Reading a nanobody interface on a Micrococcales ABM domain protein

The starting design is a nanobody that rests its CDR2 and CDR3 loops on a largely helical surface of an ABM domain-containing protein from Micrococcales. Every structure and outcome here is computed, and none rests on a binding measurement.

Target sequence: MSIVVVARLFPKPGRKADFLAALEAASPAIHAERGCELYAGHEAPDGSLVLIEKWATQADLDAHAVGEPVLAYRAAKAEFEERPPVVEALVPLGYGDATRGTV

Starting nanobody: QVQLVESGGGPVEAGGSLRLSCAASGRISDKYVMAWFRQAPGKEREFLSVLFWNTGYSSIADSVKGRFTMSRDPAKITVYLQMNGLKPEDTAVYYCAATGGGYGLNFKGPSTYDDWGQGTQVTVSS

Predicted complex (target, then binder):
């Protein structure tokens, strides 16, 4: 069963470009992880970032959470982060057709 | 708050094996993460392993990979650390730790964990 993750990320004022560079650099390795179906960053109007992820199984998400790619990313962004991310793991409802009812 | 009680420590000969247990009391959420750390005299706490309660997925530190494994028994609300091929340098107090935190946390860092056991001594003689 797939898991969707929504993470809100908080770059320090004036350091958003550095934060984005760390996220960009980390993305290829994270995309290569087993079960990574989506790992997509978005800019919010208030200057924060929203990361939307999809993992094929809960075990794949668990492996990601302690894996080298995300540990390297966390180290690279740490200086540019104002406060810890807010992260929620979600189960898709799957209503309607698969194109519009799933991420 | 969850209470954690470690057991199974003690003296052991080099090359021997021990299985440590950590029983949790109270309710365990699906988001619960449990870990083993150790602290040798005069050293900082060292991460050994982490387990996600919901799935049983575990990860073992490179320093003990191949010798130590982490597992759980959901019926007993207990995690285990199986330690094989023990060496004198494995002598330490072993701690069980747990947190109900989310996926954005550094699970290999001791500051991540809210709940800690009192520790169990492992002493490996040559």
């Amino acid at each position: 069963m797939s898991i969707v993750v929504v993470a809100r990320l908080f770059p320090k004022p004036g350091r958003k470009a550095d934060f984005l560079a760390a996220l960009e650099a980390a993305s290829p390795a994270i995309h290569a992880e087993r079960g990574c179906e989506l790992y997509a960053g978005h800019e919010a109007p208030d200057g924060s970032l929203v990361l939307i992820e999809k993992w094929a199984t809960q075990a794949d998400l668990d492996a990601h959470a302690v894996g080298e790619p995300v540990l390297a990313y966390r180290a690279a962004k740490a200086e540019f982060e104002e406060r810890p991310p807010v992260v929620e793991a979600l189960v898709p409802l799957g209503y309607g057709d698969a194109t519009r009812g799933t991420v | 708050q969850v209470q954690l009680v470690e057991s199974g420590g003690g003296p052991v000969e080099a090359g021997g094996s021990l299985r440590l247990s950590c029983a949790a009391s109270g309710r365990i959420s699906d988001k619960y993460v449990m870990a083993w750390f150790r602290q040798a005299p005069g050293k900082e706490r060292e991460f050994l392993s982490v387990l996600f309660w919901n799935t049983g997925y575990s990860s073992i530190a490179d320093s003990v990979k191949g010798r130590f494994t982490m597992s759980r028994d959901p019926a007993k609300i207990t995690v285990y650390l199986q330690m094989n091929g023990l060496k004198p340098e494995d002598t330490a107090v072993y701690y069980c730790a747990a947190t109900g935190g989310g996926y954005g946390l550094n699970f290999k860092g001791p500051s991540t964990y809210d709940d800690w056991g009192q520790g169990t001594q492992v002493t490996v003689s040559s």

Numbering is sequential along each chain and follows no antibody scheme. In CDR2, F52 lies against target D62, A65 and V66, and T55 meets target Q58 and hydrogen-bonds to D62. Y57 covers target D62 and A63, while S59 touches V66. In CDR3, Y103 hydrogen-bonds to target Q58 and D62 and contacts L61, A65 and A89. The L105 backbone bonds to target R74, F107 rests on target V66, and K108 on target L71. Each round makes replacements in the baseline, the best nanobody so far.

What does Y57V/G104L/K108R do to the starting design? Predicted binding is greatly improved, and this becomes the baseline. V57 keeps target D62 and A63 and adds A59, which binder T55 now also reaches, so a compact side chain may sit better against these small helix residues. L104 settles on target A65 and V87, while R108 only grazes L71. Binder Y103 loses its Q58 bond and A89 contact. No single replacement can take the credit.

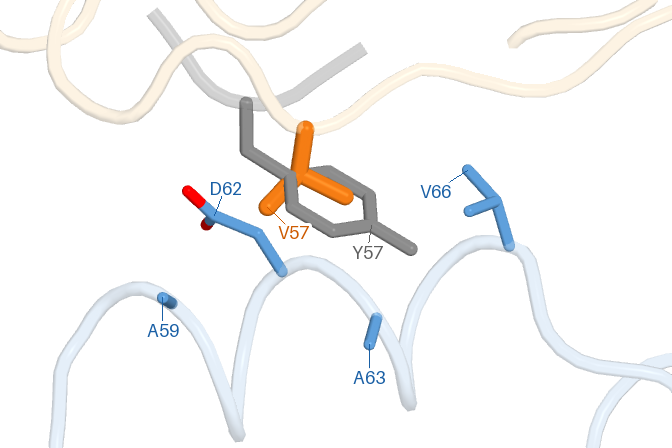
Y57V beside target A59, D62, A63 and V66, with the old side chain gray, the new one orange and target residues blue. These views use one predicted model apiece and draw its polar contacts as dashes; the discussion ignores those that don't recur across predictions.

How does T55Q/L105Y compare? It scores far below the baseline. No reliable pose emerges, so the new contacts are unknown. T55 had fitted against target Q58 and A59 while bonding to D62, and L105 had only brushed R74. Either larger side chain could be hard to accommodate.

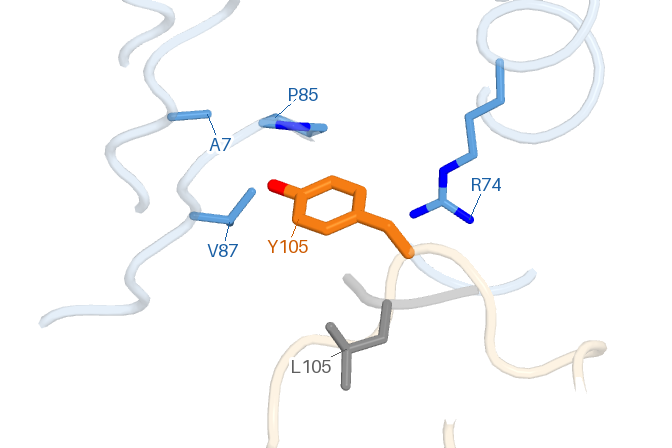
L105Y, laid onto the earlier pose, near target A7, R74, P85 and V87.

What about F52Y/T55Y, both in CDR2? The calculation strongly disfavors it and cannot place the nanobody with confidence. Both original residues contact target D62, so an added hydroxyl at 52 or a whole ring at 55 may crowd that part of the helix.

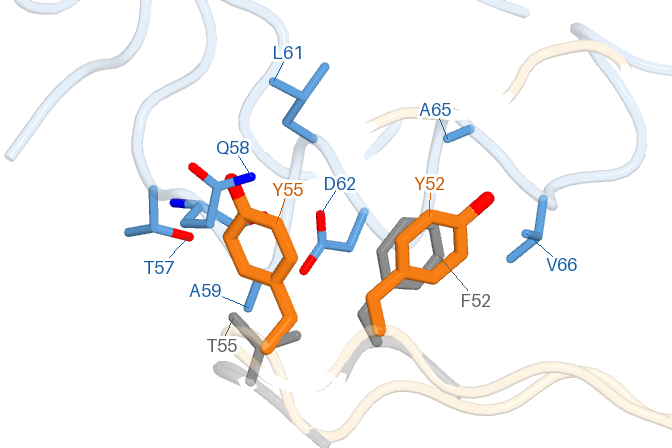
F52Y/T55Y, laid onto the earlier pose, near target Q58, A59, D62 and V66.

Where does L104G/L105V lead? It is predicted to bind better and is carried forward. G104 gives up leucine's packing on target A65 and V87, yet the V105 backbone bonds to R74. Binder Y103 regains target Q58 and A89, and binder V50 meets V66. Glycine may let CDR3 seat properly, since the starting design, also with G104, had the same hydrogen bonds.

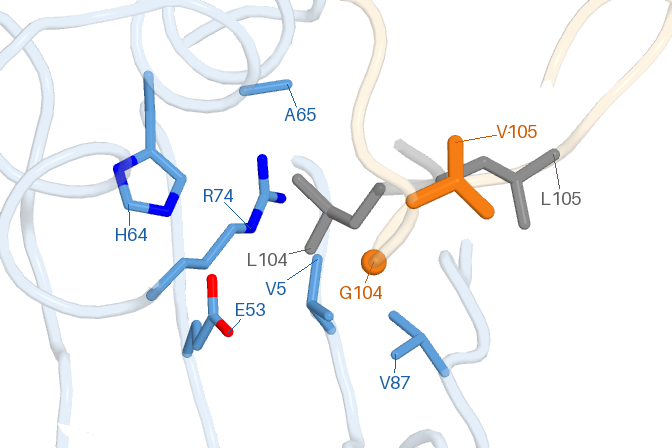
L104G/L105V near target A65, R74 and V87.

How does F52W/G104D fare? Predicted binding is sharply reduced, and the pose is uncertain. Tryptophan may be too large for the place F52 fills on target D62 and V66. Aspartate also adds charge and restricts the backbone where glycine lay lightly against target R74, P85 and V87.

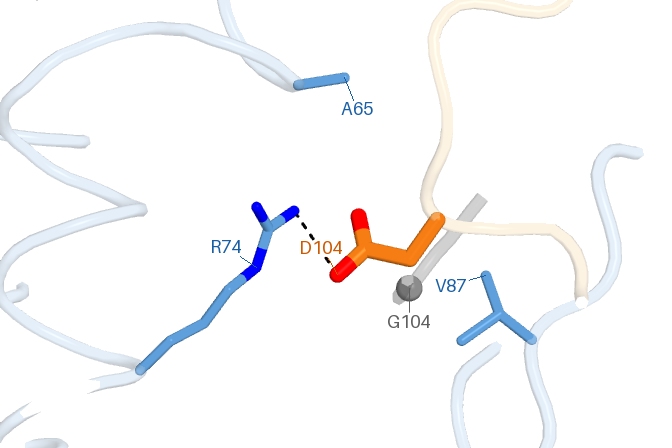
G104D near target A65, R74 and V87.

What follows from N54H/G104Y? It is expected to hurt badly, and no dependable complex is modelled. N54 in CDR2 had only skimmed target Q58. The jump from glycine to a bulky ring beside binder Y103 seems the likelier cause, though the two effects are not separated.

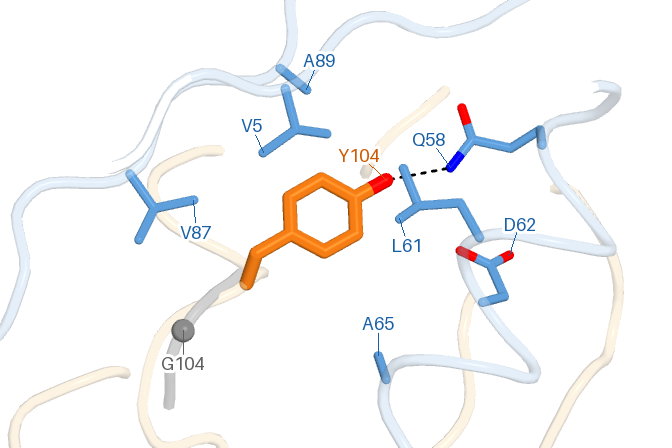
G104Y near target L61, D62, A65 and V87.

What is the effect of S59G/V105S/F107L? The variant scores below the baseline. G59 and L107 retain only faint contact with target V66, and S105 lacks the backbone bond to R74. Binder F52 gains target A65, but this apparently cannot make up for the lost bond and thinner cover over a hydrophobic valine.

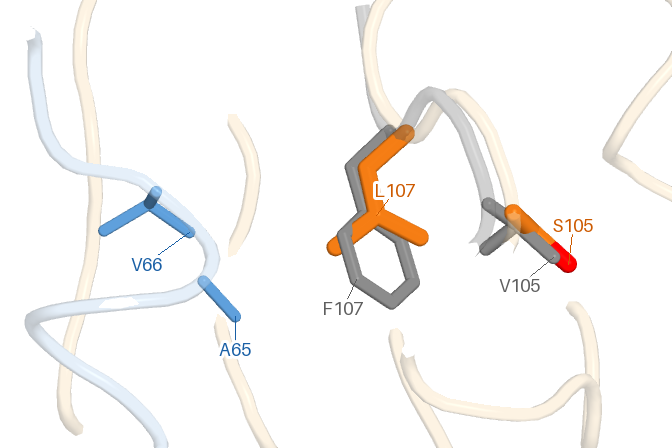
F107L and V105S near target A65 and V66.

How does the calculation treat N54K/N106D? It favors the pair, which joins the baseline. K54 has no lasting target contact, and D106 in CDR3 only brushes target L71 and R74, much as N106 brushed R74. A negative charge near that arginine could help, but no salt bridge appears and the contacts do not explain the gain.

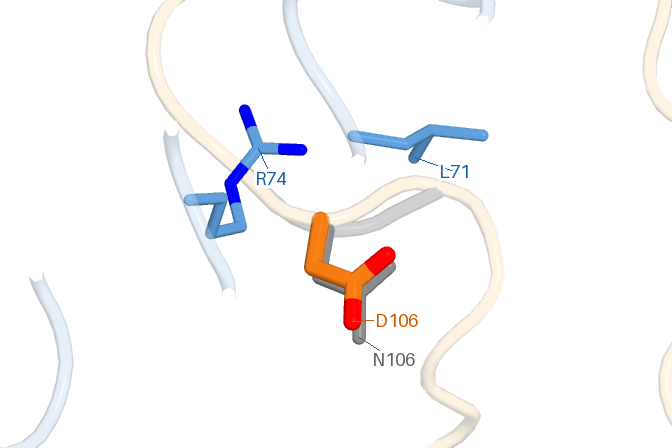
N106D near target L71 and R74.

What happens with I28V/K31N/Y32I in CDR1? Predicted binding is essentially unchanged, so the baseline stays. None of these positions holds a steady contact with the target before or after, which probably explains their tolerance.

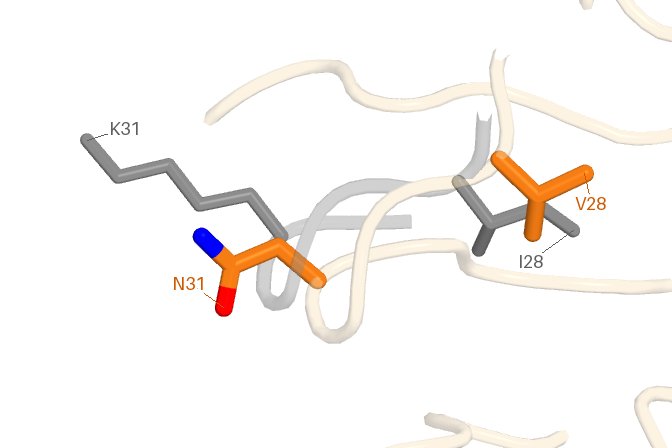
I28V and K31N, with no target residue close enough to draw.

What does T55S/Y103N/F107L bring? It is predicted to bind worse. N103 touches only target V87, giving up tyrosine's bonds to Q58 and D62 and its packing on L61, A65 and A89. S55 keeps the D62 bond but loses Q58, and L107 scarcely reaches V66. The shorter side chain at 103 sheds the most, though all three could contribute.

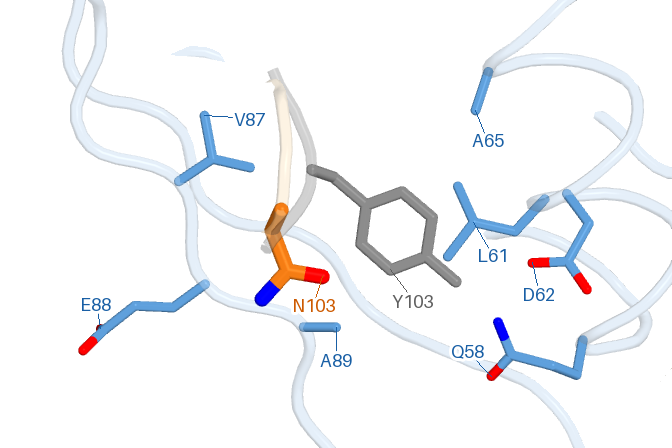
Y103N near target Q58, L61, D62, A65, V87 and A89.

How does F52L/V57L measure up? It scores far below the baseline, and the nanobody shifts on the target. L52 trades target D62 for A65, while L57 trades A59 and A63 for V66. Binder T55 slips off Q58 and A59, and binder V50 off V66. CDR3 gains contacts with target L71, A75 and K77 without rescuing the prediction, which suggests that side-chain shape in CDR2 matters beyond hydrophobicity alone.

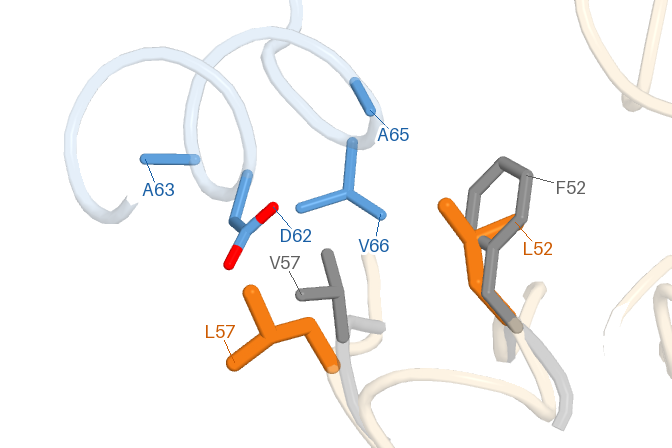
F52L/V57L near target D62, A63, A65 and V66, with the old binder laid onto the new pose.

What comes of K31N/G102Q? The calculation sees little difference, and the baseline is kept. Neither position engages the target steadily in either form. Although 102 adjoins binder Y103 in CDR3, it seems to have room for a side chain.

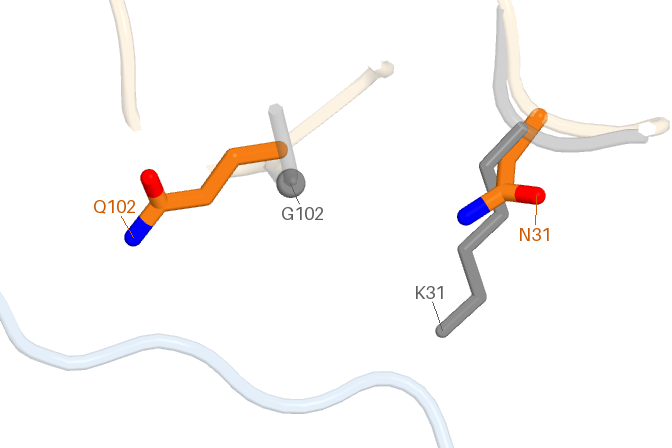
K31N/G102Q, with no target residue near enough to show.

How does Y103N/G104D turn out? Predicted binding is reduced. D104 forms a salt bridge with target R74 and rests on V87, but N103 again reaches only V87, and binder V50 loses V66. The new charge pair apparently cannot repay the loss of tyrosine. Because D104 allows a pose here, F52W becomes the stronger suspect in the earlier F52W/G104D round.

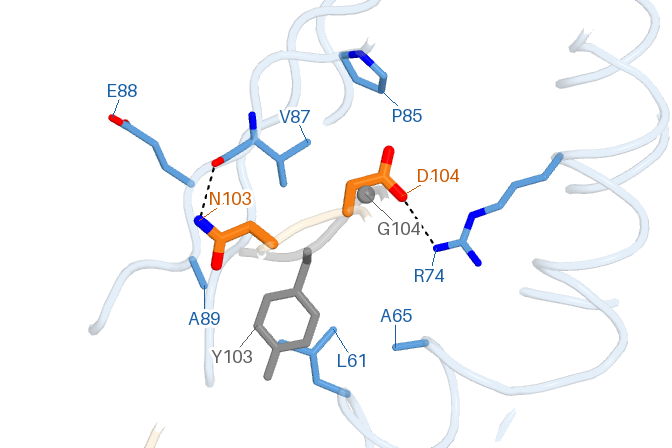
Y103N/G104D near target L61, A65, R74, V87 and A89.

And S59G/Y103W? This pair is disfavored by the calculation. W103 bonds to target D62 and contacts V5, L61, A65 and V87, but misses Q58 and A89. G59 loosens on target V66. Binder V50 also loses V66, V105 its bond to R74, and R108 its packing on L71. The larger ring may fit locally while unseating its neighbors, though G59 could share the blame.

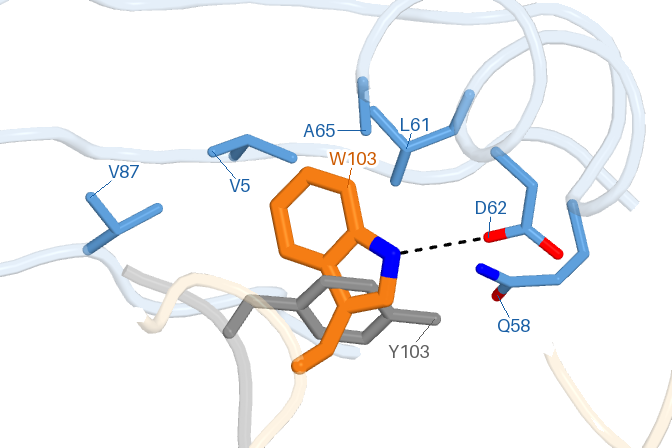
Y103W near target V5, L61, D62, A65 and V87, with the old binder laid onto the new pose.

What does F52Y/Y103T do? It is predicted to bind much worse and yields no trustworthy pose. Threonine is probably too short to span target Q58, D62 and A89 as tyrosine does, and the other ring contacting D62 is altered at the same time.

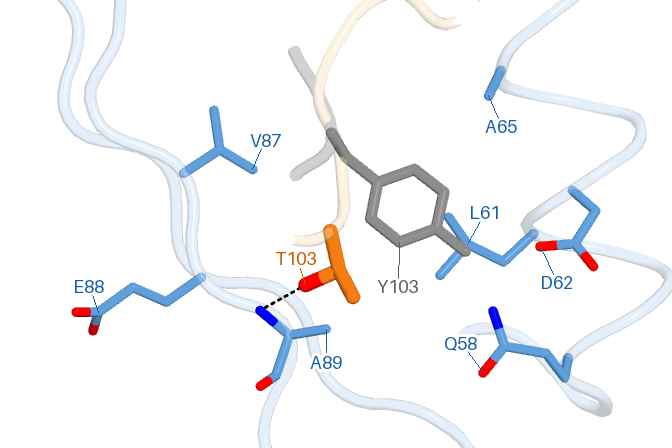
Y103T near target Q58, L61, D62, A65 and A89.

Where does F52L/V105Y land? It scores far below the baseline, with its placement unresolved. Leucine lacks the flat ring that lay on target D62 and V66, and a bulky tyrosine may disturb the backbone bond to R74. Each has already appeared in another strongly disfavored pair, so neither is cleared.

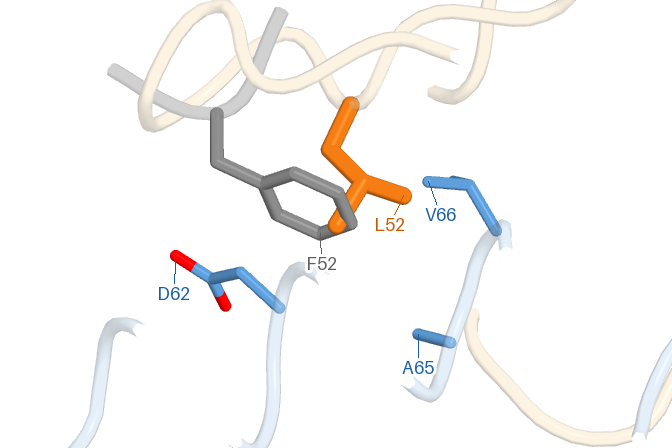
F52L near target D62, A65 and V66.

What is the verdict on T55S/V105L? It is expected to hurt. S55 still bonds to target D62, and the L105 backbone to R74. The visible loss is packing on target Q58, which suggests that threonine's methyl group is useful. The contacts reveal no cost of leucine, though one is possible.

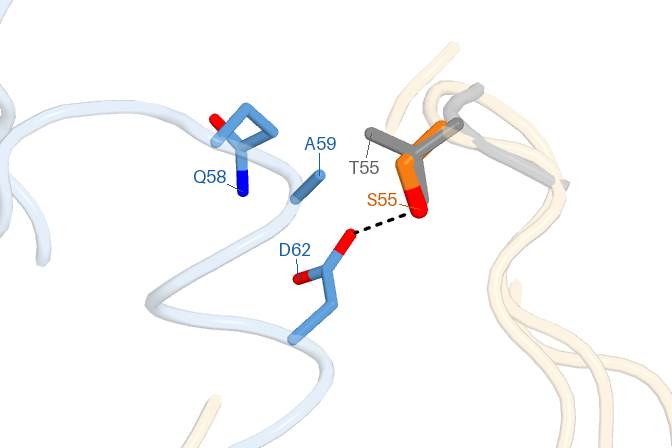
T55S near target Q58, A59 and D62.

How does V50I/S59L/Y103F perform? Predicted binding is greatly reduced, and no convincing pose is found. Phenylalanine lacks the hydroxyl that lets tyrosine's side chain bond near target Q58 and D62. Enlarging both 50 and 59 may also crowd target V66, so the cause remains shared or unknown.

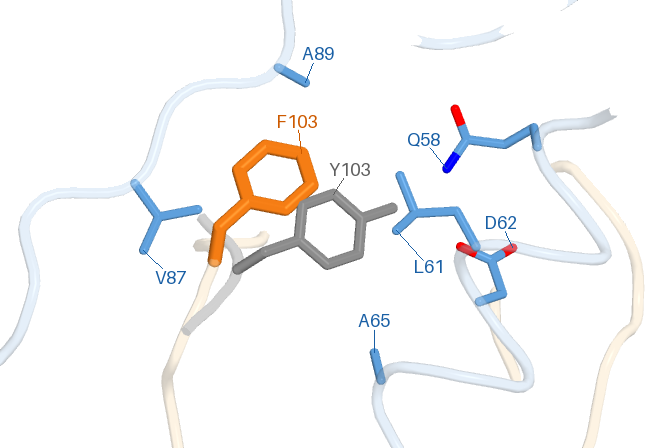
Y103F near target Q58, L61, D62, A65 and A89.

The best design overall is N54K/Y57V/L105V/N106D/K108R, with glycine restored at 104. It is predicted to bind far better than the starting design, and its interface is modelled with confidence.

Final nanobody: QVQLVESGGGPVEAGGSLRLSCAASGRISDKYVMAWFRQAPGKEREFLSVLFWKTGVSSIADSVKGRFTMSRDPAKITVYLQMNGLKPEDTAVYYCAATGGGYGVDFRGPSTYDDWGQGTQVTVSS

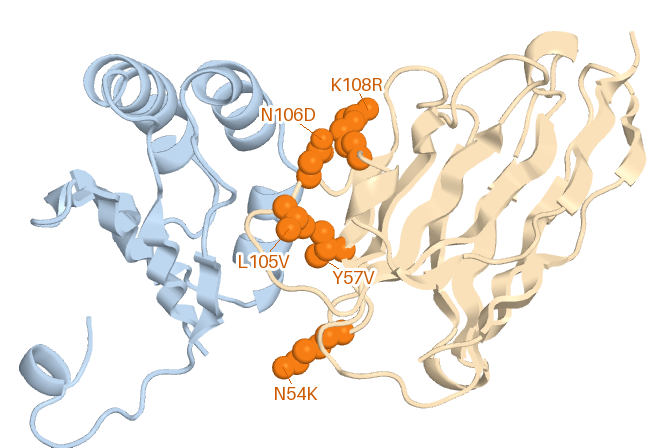
The final complex, with the target pale blue, the binder pale orange and side chains that differ from the start as orange spheres.

The predictions favor a binder that closely follows the target helix from Q58 to V66, although no replacement was tested alone. Binder 103 is best served by tyrosine, which combines bonds to target Q58 and D62 with packing on L61, A65 and A89. Position 52 favors phenylalanine on D62 and V66, 55 a small hydroxyl-bearing threonine, and 57 a compact valine over A59 and A63. Binder V50, S59 and F107 together cover target V66. In CDR3, flexible G104 and V105 accompany the backbone bond to target R74, with D106 nearby and R108 on target L71.

The predictions argue against replacing F52 or Y103, putting large side chains at 55, 104 or 105, and trimming the residues around target V66. They also discourage gaining a salt bridge or extra packing at the expense of these contacts. The replacements tried in CDR1 and at 102 make little predicted difference.